The target is the FlgN protein from Proteiniborus.

Target sequence: MKILVEELKEVLLEELNIYEEMLELTIKKTDIIANGKINDLDNITQLENSAILRLGKLEDRREKVVNNIQKQLGTEEASTITDILNKLSDADSIKQEIDNITRKLAKVLNTLKEKNDLNSLLIKDTLEYIELNINLLTNVSERGIYNNRVQKEDTSQKISLFDTKA

Starting minibinder sequence: PSPEEVRRRLRNEEEDPDAQNQALNAVFVSIFGPDAVPADDPPVDPAFEGLTFPEAFRVLMEILEANAQ

All structures and effects on binding described here are a model's predictions, presumably reasonable but not measured.

## Glutamine in place of Asn21

The binder bearing glutamine in place of Asn21 is predicted to fall far short of the starting design, which remains the incumbent. From the binder's first helix, Asn21 forms hydrogen bonds with the target's Asn116, Asp117 and Lys113 backbone. Glutamine carries the same amide one methylene farther out, probably too far for this network. The variant cannot be placed reliably on the target, so its contacts are unknown.

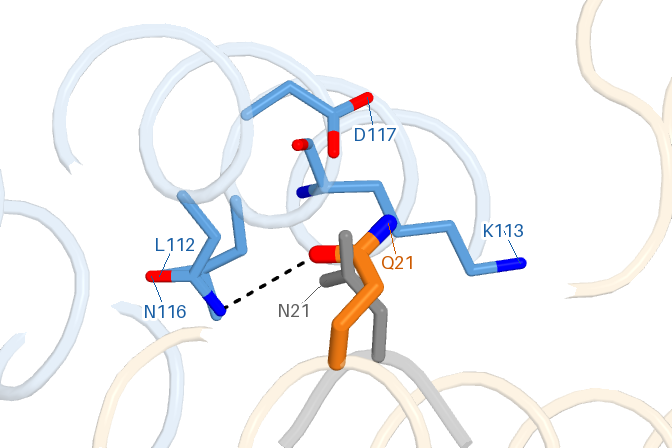
Glutamine (orange) in place of Asn21 (gray), with target residues Lys113, Asn116 and Asp117 in blue. Dashes in these pictures mark polar contacts in a single prediction; the text goes by what most predictions agree on, which may be fewer bonds.

## Lysine in place of Asp41

With lysine in place of Asp41, the binder is expected to match the incumbent in affinity. This loop aspartate forms a salt bridge with the target's Lys113, whereas lysine finds no lasting partner. The bridge apparently contributes little, though Asp41 stays.

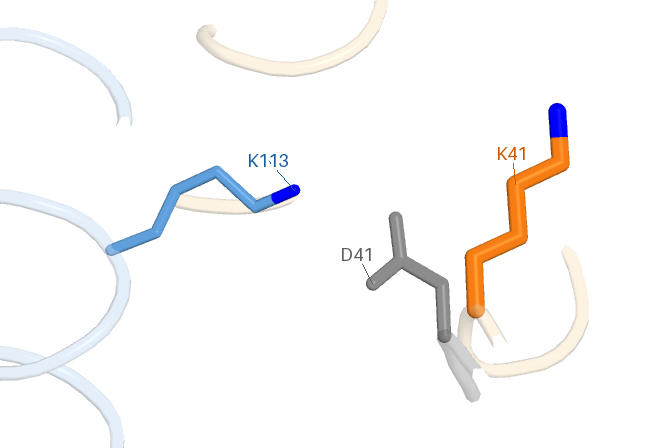
Lysine in place of Asp41, with the target's Lys113.

## Isoleucine in place of Pro17

The variant with isoleucine in place of Pro17 is modelled to bind more tightly and becomes the incumbent. Proline rests against the target's Asn116, Asn119 and Ser120, and isoleucine covers much the same patch. The benefit may instead lie in the backbone: proline lacks the amide hydrogen used in helical hydrogen bonding, so replacing it plausibly steadies the first helix.

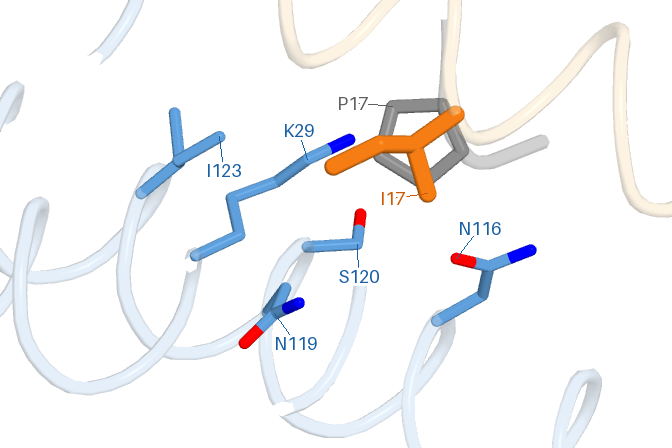
Isoleucine in place of Pro17, with the target's Asn116, Asn119 and Ser120.

## Methionine in place of Arg9

The predicted effect of methionine in place of Arg9 is neutral. This first-helix arginine lies against the target's Ile38 and Leu41, pairs with Asp42 and hydrogen-bonds to Thr45. Methionine keeps only the Ile38 contact, which suggests that the polar links bring little net benefit. Arg9 is retained.

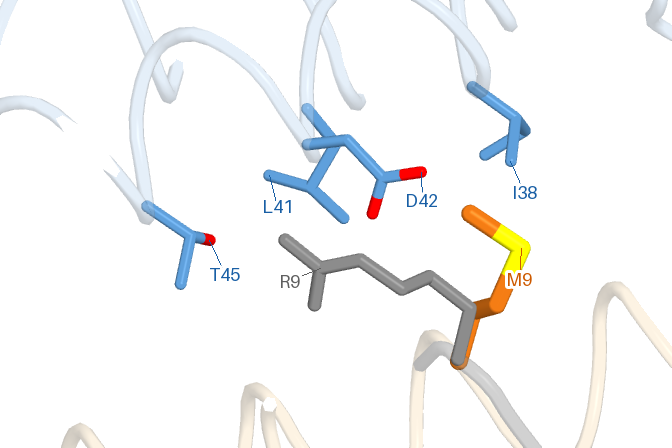
Methionine in place of Arg9, with the target's Ile38, Leu41, Asp42 and Thr45.

## Arginine in place of Val27

The binder bearing arginine in place of Val27 is predicted to underperform the incumbent. Valine, late in the first helix, only grazes the target's Tyr19, Glu59, Arg62 and Leu109. Arginine forms salt bridges with the target's Glu15 and Glu59 and leans on Leu109, but also approaches the positive Arg62. Repulsion and the cost of stripping water from a charged group may outweigh the new bridges. Val27 stays.

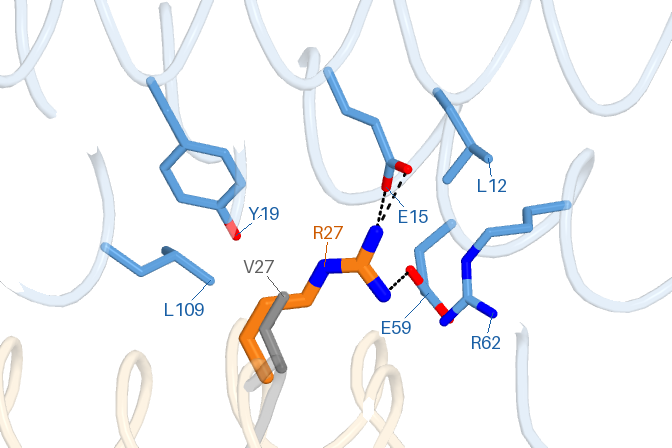
Arginine in place of Val27, with the target's Glu15, Glu59, Arg62 and Leu109.

## Threonine in place of Ser30

With threonine in place of Ser30, the binder is expected to lose affinity relative to the incumbent. Near the end of the first helix, serine hydrogen-bonds to the target's Arg62. Threonine also has a hydroxyl, yet merely brushes the target's Arg62, Thr80 and Ile81. Its added methyl group may prevent the hydroxyl from taking a useful orientation. Serine is kept.

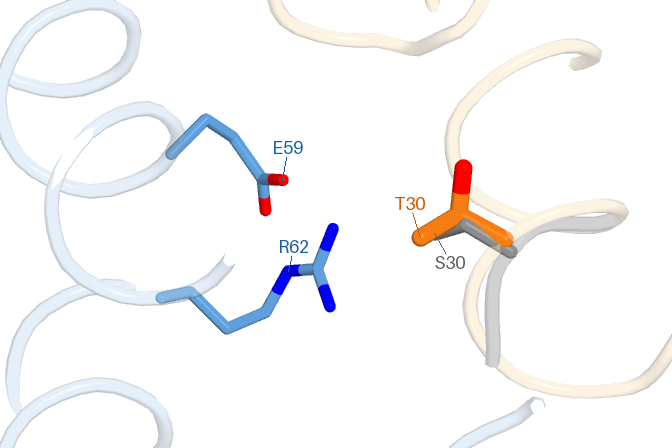
Threonine in place of Ser30, with the target's Glu59 and Arg62.

## Tyrosine in place of Gly33

The complex with tyrosine in place of the binder's Gly33 is modelled as less tight than the incumbent's. Glycine, in the loop after the first helix, hardly reaches the target's Thr80. Tyrosine lies against the target's Thr82 and Asp83 and hydrogen-bonds to the latter, but the binder's distant Glu13 and Asp18 lose hydrogen bonds. The turn may need glycine's backbone freedom, and Gly33 remains.

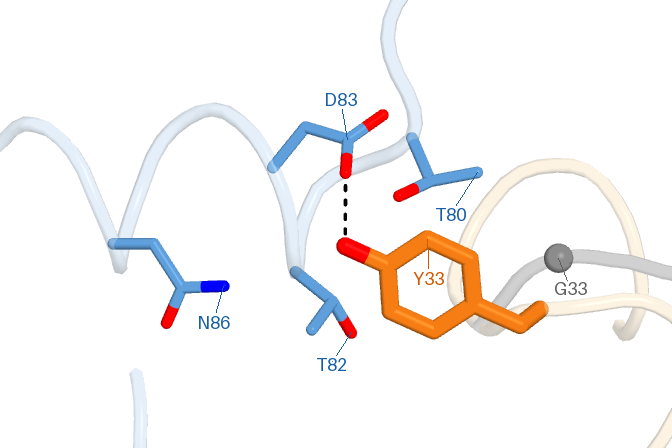
Tyrosine in place of Gly33, with the target's Thr80, Thr82 and Asp83.

## Threonine in place of Glu13

The computed effect of threonine in place of Glu13 is neutral. This first-helix glutamate has mixed surroundings on the target: a salt bridge with Lys29, a hydrogen bond to Thr45 and contact with Leu41 and Ile123, but also the negative Glu48 nearby. Threonine touches only Ile123. Relief from repulsion may balance the lost attractions, and the incumbent stands.

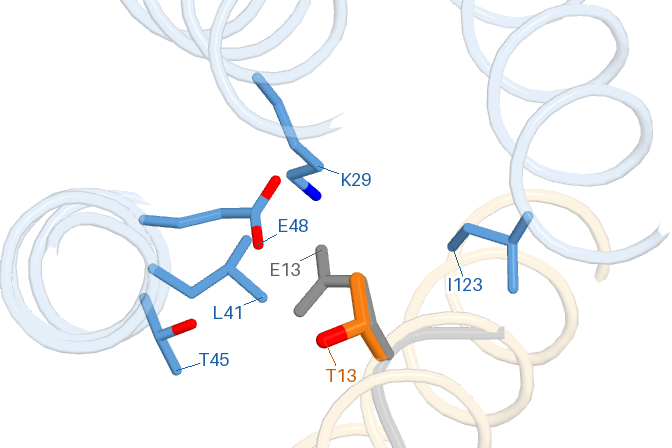
Threonine in place of Glu13, with the target's Lys29, Thr45, Glu48 and Ile123.

## Methionine in place of Phe32

The binder bearing methionine in place of Phe32 is predicted to perform like the incumbent. Phenylalanine ends the first helix against the target's Thr102 and Ala106, while methionine holds only Ala106. The aromatic ring seems dispensable, but without a gain Phe32 stays.

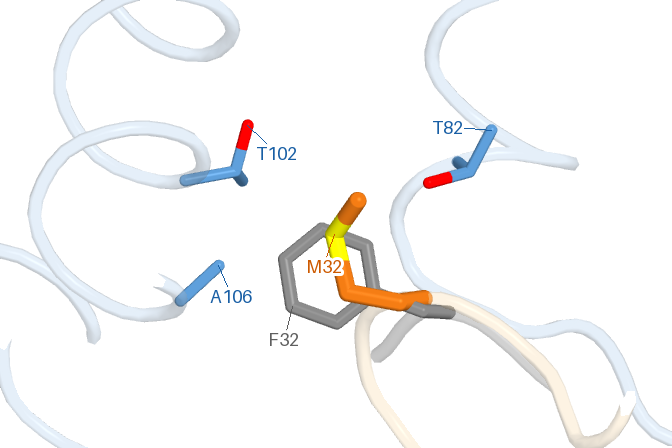
Methionine in place of Phe32, with the target's Thr102 and Ala106.

## Phenylalanine in place of Arg9

With phenylalanine in place of Arg9, the binder is expected to equal the incumbent in affinity. The ring lies against the target's Ile38, Leu41 and Asp42, giving up arginine's salt bridge and hydrogen bond. As with methionine, nonpolar contact around Ile38 appears sufficient. The mutation is not carried forward.

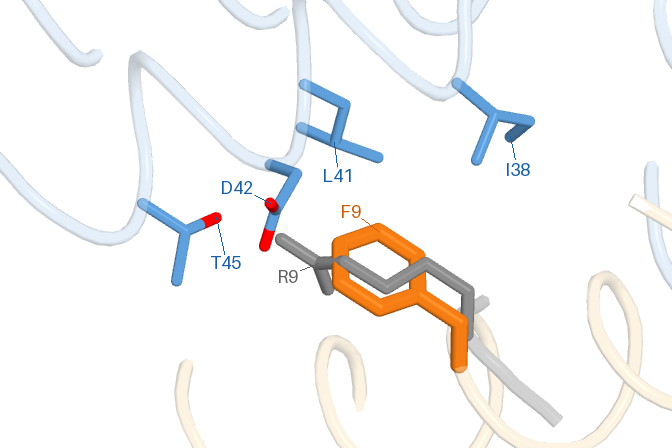
Phenylalanine in place of Arg9, with the target's Ile38, Leu41 and Asp42.

## Arginine in place of Glu13

The variant with arginine in place of Glu13 is modelled to bind more tightly and becomes the incumbent. Arginine trades the salt bridge with the target's Lys29 for one with Asp42, rests along Leu41 and Thr45, and removes the like charge near Glu48. The binder's Gln20 gains a hydrogen bond to that glutamate.

Threonine also removes the charge and allows the Gln20 bond, with no predicted gain. The advantage therefore probably depends on what arginine adds, a long side chain with a charge that complements this acidic patch.

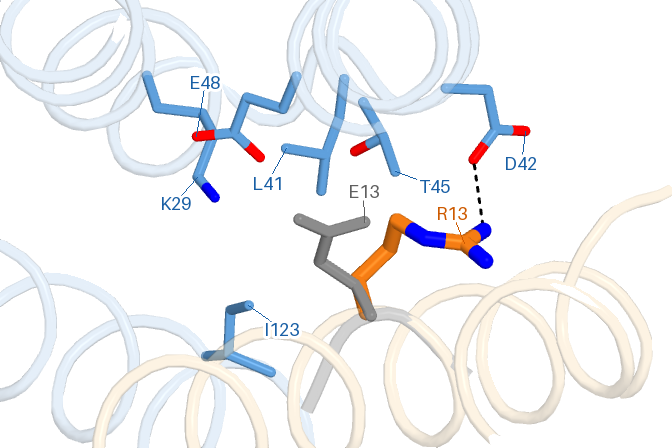
Arginine in place of Glu13, with the target's Lys29, Leu41, Asp42, Thr45 and Glu48.

## Valine in place of Pro3

Valine in place of Pro3 has a neutral predicted effect on binding. Both residues touch the target's Ile134. Unlike position 17, this site lies at the start of the first helix, where proline is easily accommodated, so there may be no strain to relieve. Pro3 is retained.

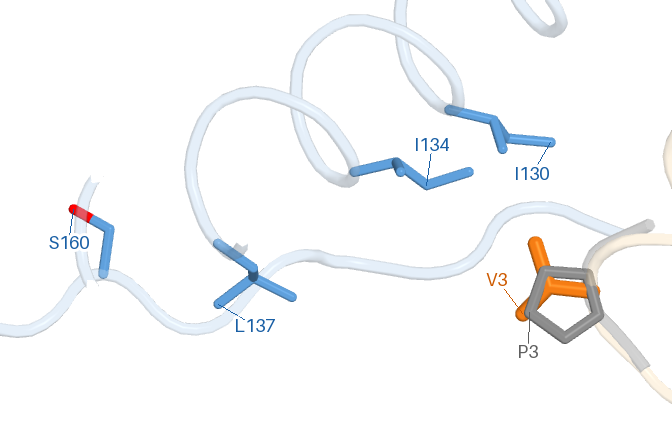
Valine in place of Pro3, with the target's Ile130 and Ile134.

## Valine in place of Ile17

The binder bearing valine in place of Ile17 is predicted to do about as well as the incumbent. Valine keeps isoleucine's contacts with the target's Asn116 and Ser120 but loses Asn119. This tolerance fits the idea that removing proline matters more than the exact size of its replacement. Ile17 stays.

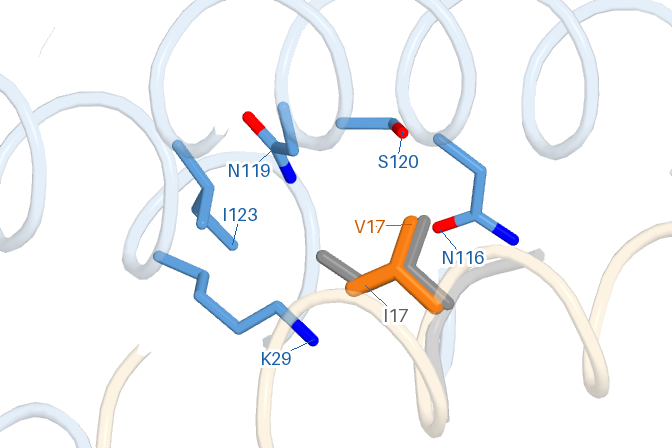
Valine in place of Ile17, with the target's Asn116, Asn119 and Ser120.

## Alanine in place of Phe53

With alanine in place of Phe53, the binder is expected to gain affinity, and this variant becomes the incumbent. Phenylalanine, on the second helix, lies against the target's Glu59, Arg62 and Glu63, whereas alanine touches only Glu59. A bulky hydrophobic ring may crowd these charged side chains or screen them from water, and alanine also favors a helical backbone.

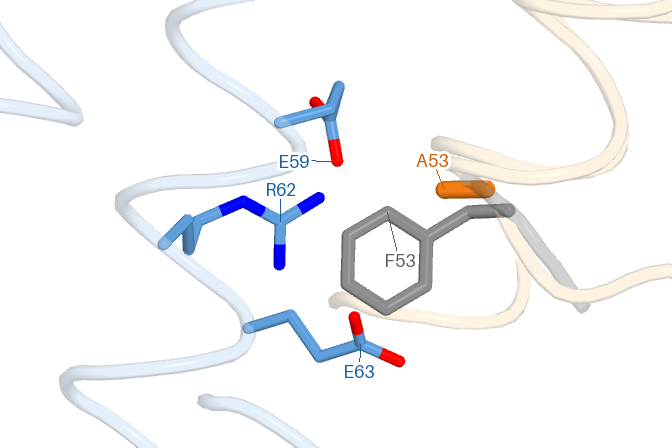
Alanine in place of Phe53, with the target's Glu59, Arg62 and Glu63.

## Histidine in place of Phe32

The variant with histidine in place of Phe32 is modelled to bind about as tightly as the incumbent. Histidine preserves the contacts with the target's Thr102 and Ala106 and adds a hydrogen bond to the Thr102 backbone. Elsewhere, the binder's Asn25 loses its bond to the target's Lys113, perhaps offsetting the addition. Phe32 is kept.

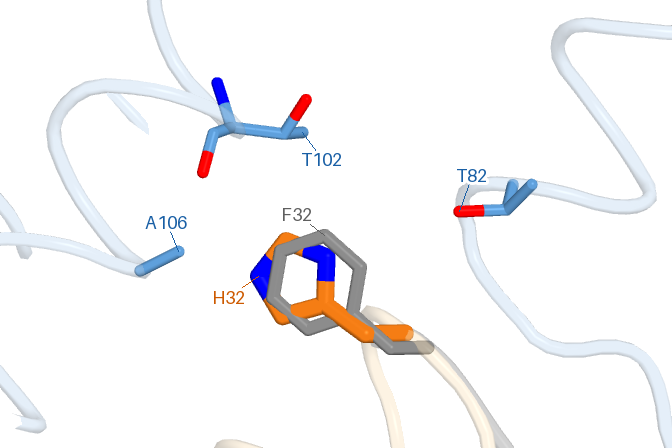
Histidine in place of Phe32, with the target's Thr102 and Ala106.

## Tryptophan in place of Glu14

The computed effect of tryptophan in place of Glu14 is neutral. This first-helix glutamate touches the target's Ile123 and Lys124. Tryptophan extends the contact to the target's Leu127 and Ser120, hydrogen-bonding to the serine. The contacts do not explain why the larger footprint brings no gain, and Glu14 remains.

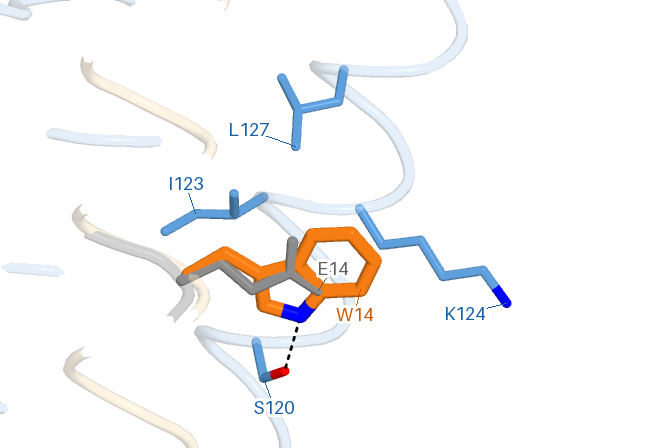
Tryptophan in place of Glu14, with the target's Ser120, Ile123, Lys124 and Leu127.

## What the predictions favor

The best design carries isoleucine in place of Pro17, arginine in place of Glu13 and alanine in place of Phe53. It is predicted to bind far better than the starting design, and its interface is modelled with confidence.

Final sequence: PSPEEVRRRLRNREEDIDAQNQALNAVFVSIFGPDAVPADDPPVDPAFEGLTAPEAFRVLMEILEANAQ

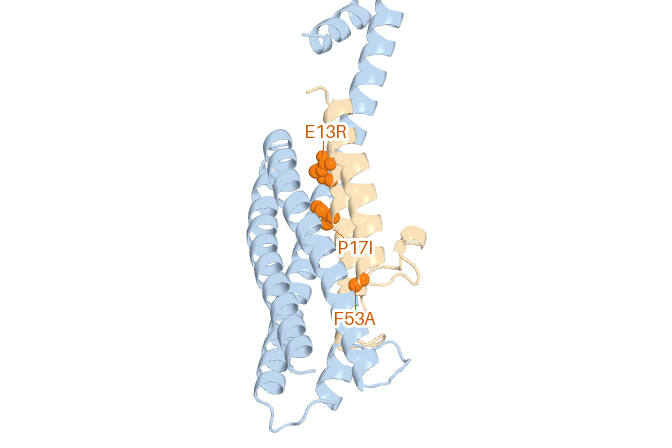
The final complex, with the target in pale blue, the binder in pale orange and its Arg13, Ile17 and Ala53 side chains as orange spheres.

The predictions favor a long first helix with closely fitted polar groups: Asn21 against the target's Lys113, Asn116 and Asp117, and Ser30 beside the target's Arg62. They also favor arginine at binder position 13, facing the target's Asp42, isoleucine or valine at 17, and a small side chain at 53.

Hydrophobic contacts flank the polar center, although no variant tests the following ones. The binder's Leu10 meets the target's Ile38, Ile123 and Leu127, while its Leu24 and Phe28 cover the target's Tyr19, Leu112 and Leu109. On the second helix, Phe57, Leu60, Met61 and Leu64 gather around the target's Ile52.

Binder positions 3, 9, 14, 32 and 41 tolerate the replacements tried. The predictions argue against a longer amide at 21, proline at 17, arginine at 27, threonine at 30 and an aromatic ring at 33 or 53. On this surface, a side chain's fit in length, charge and backbone preference appears to matter more than how much of the target it touches.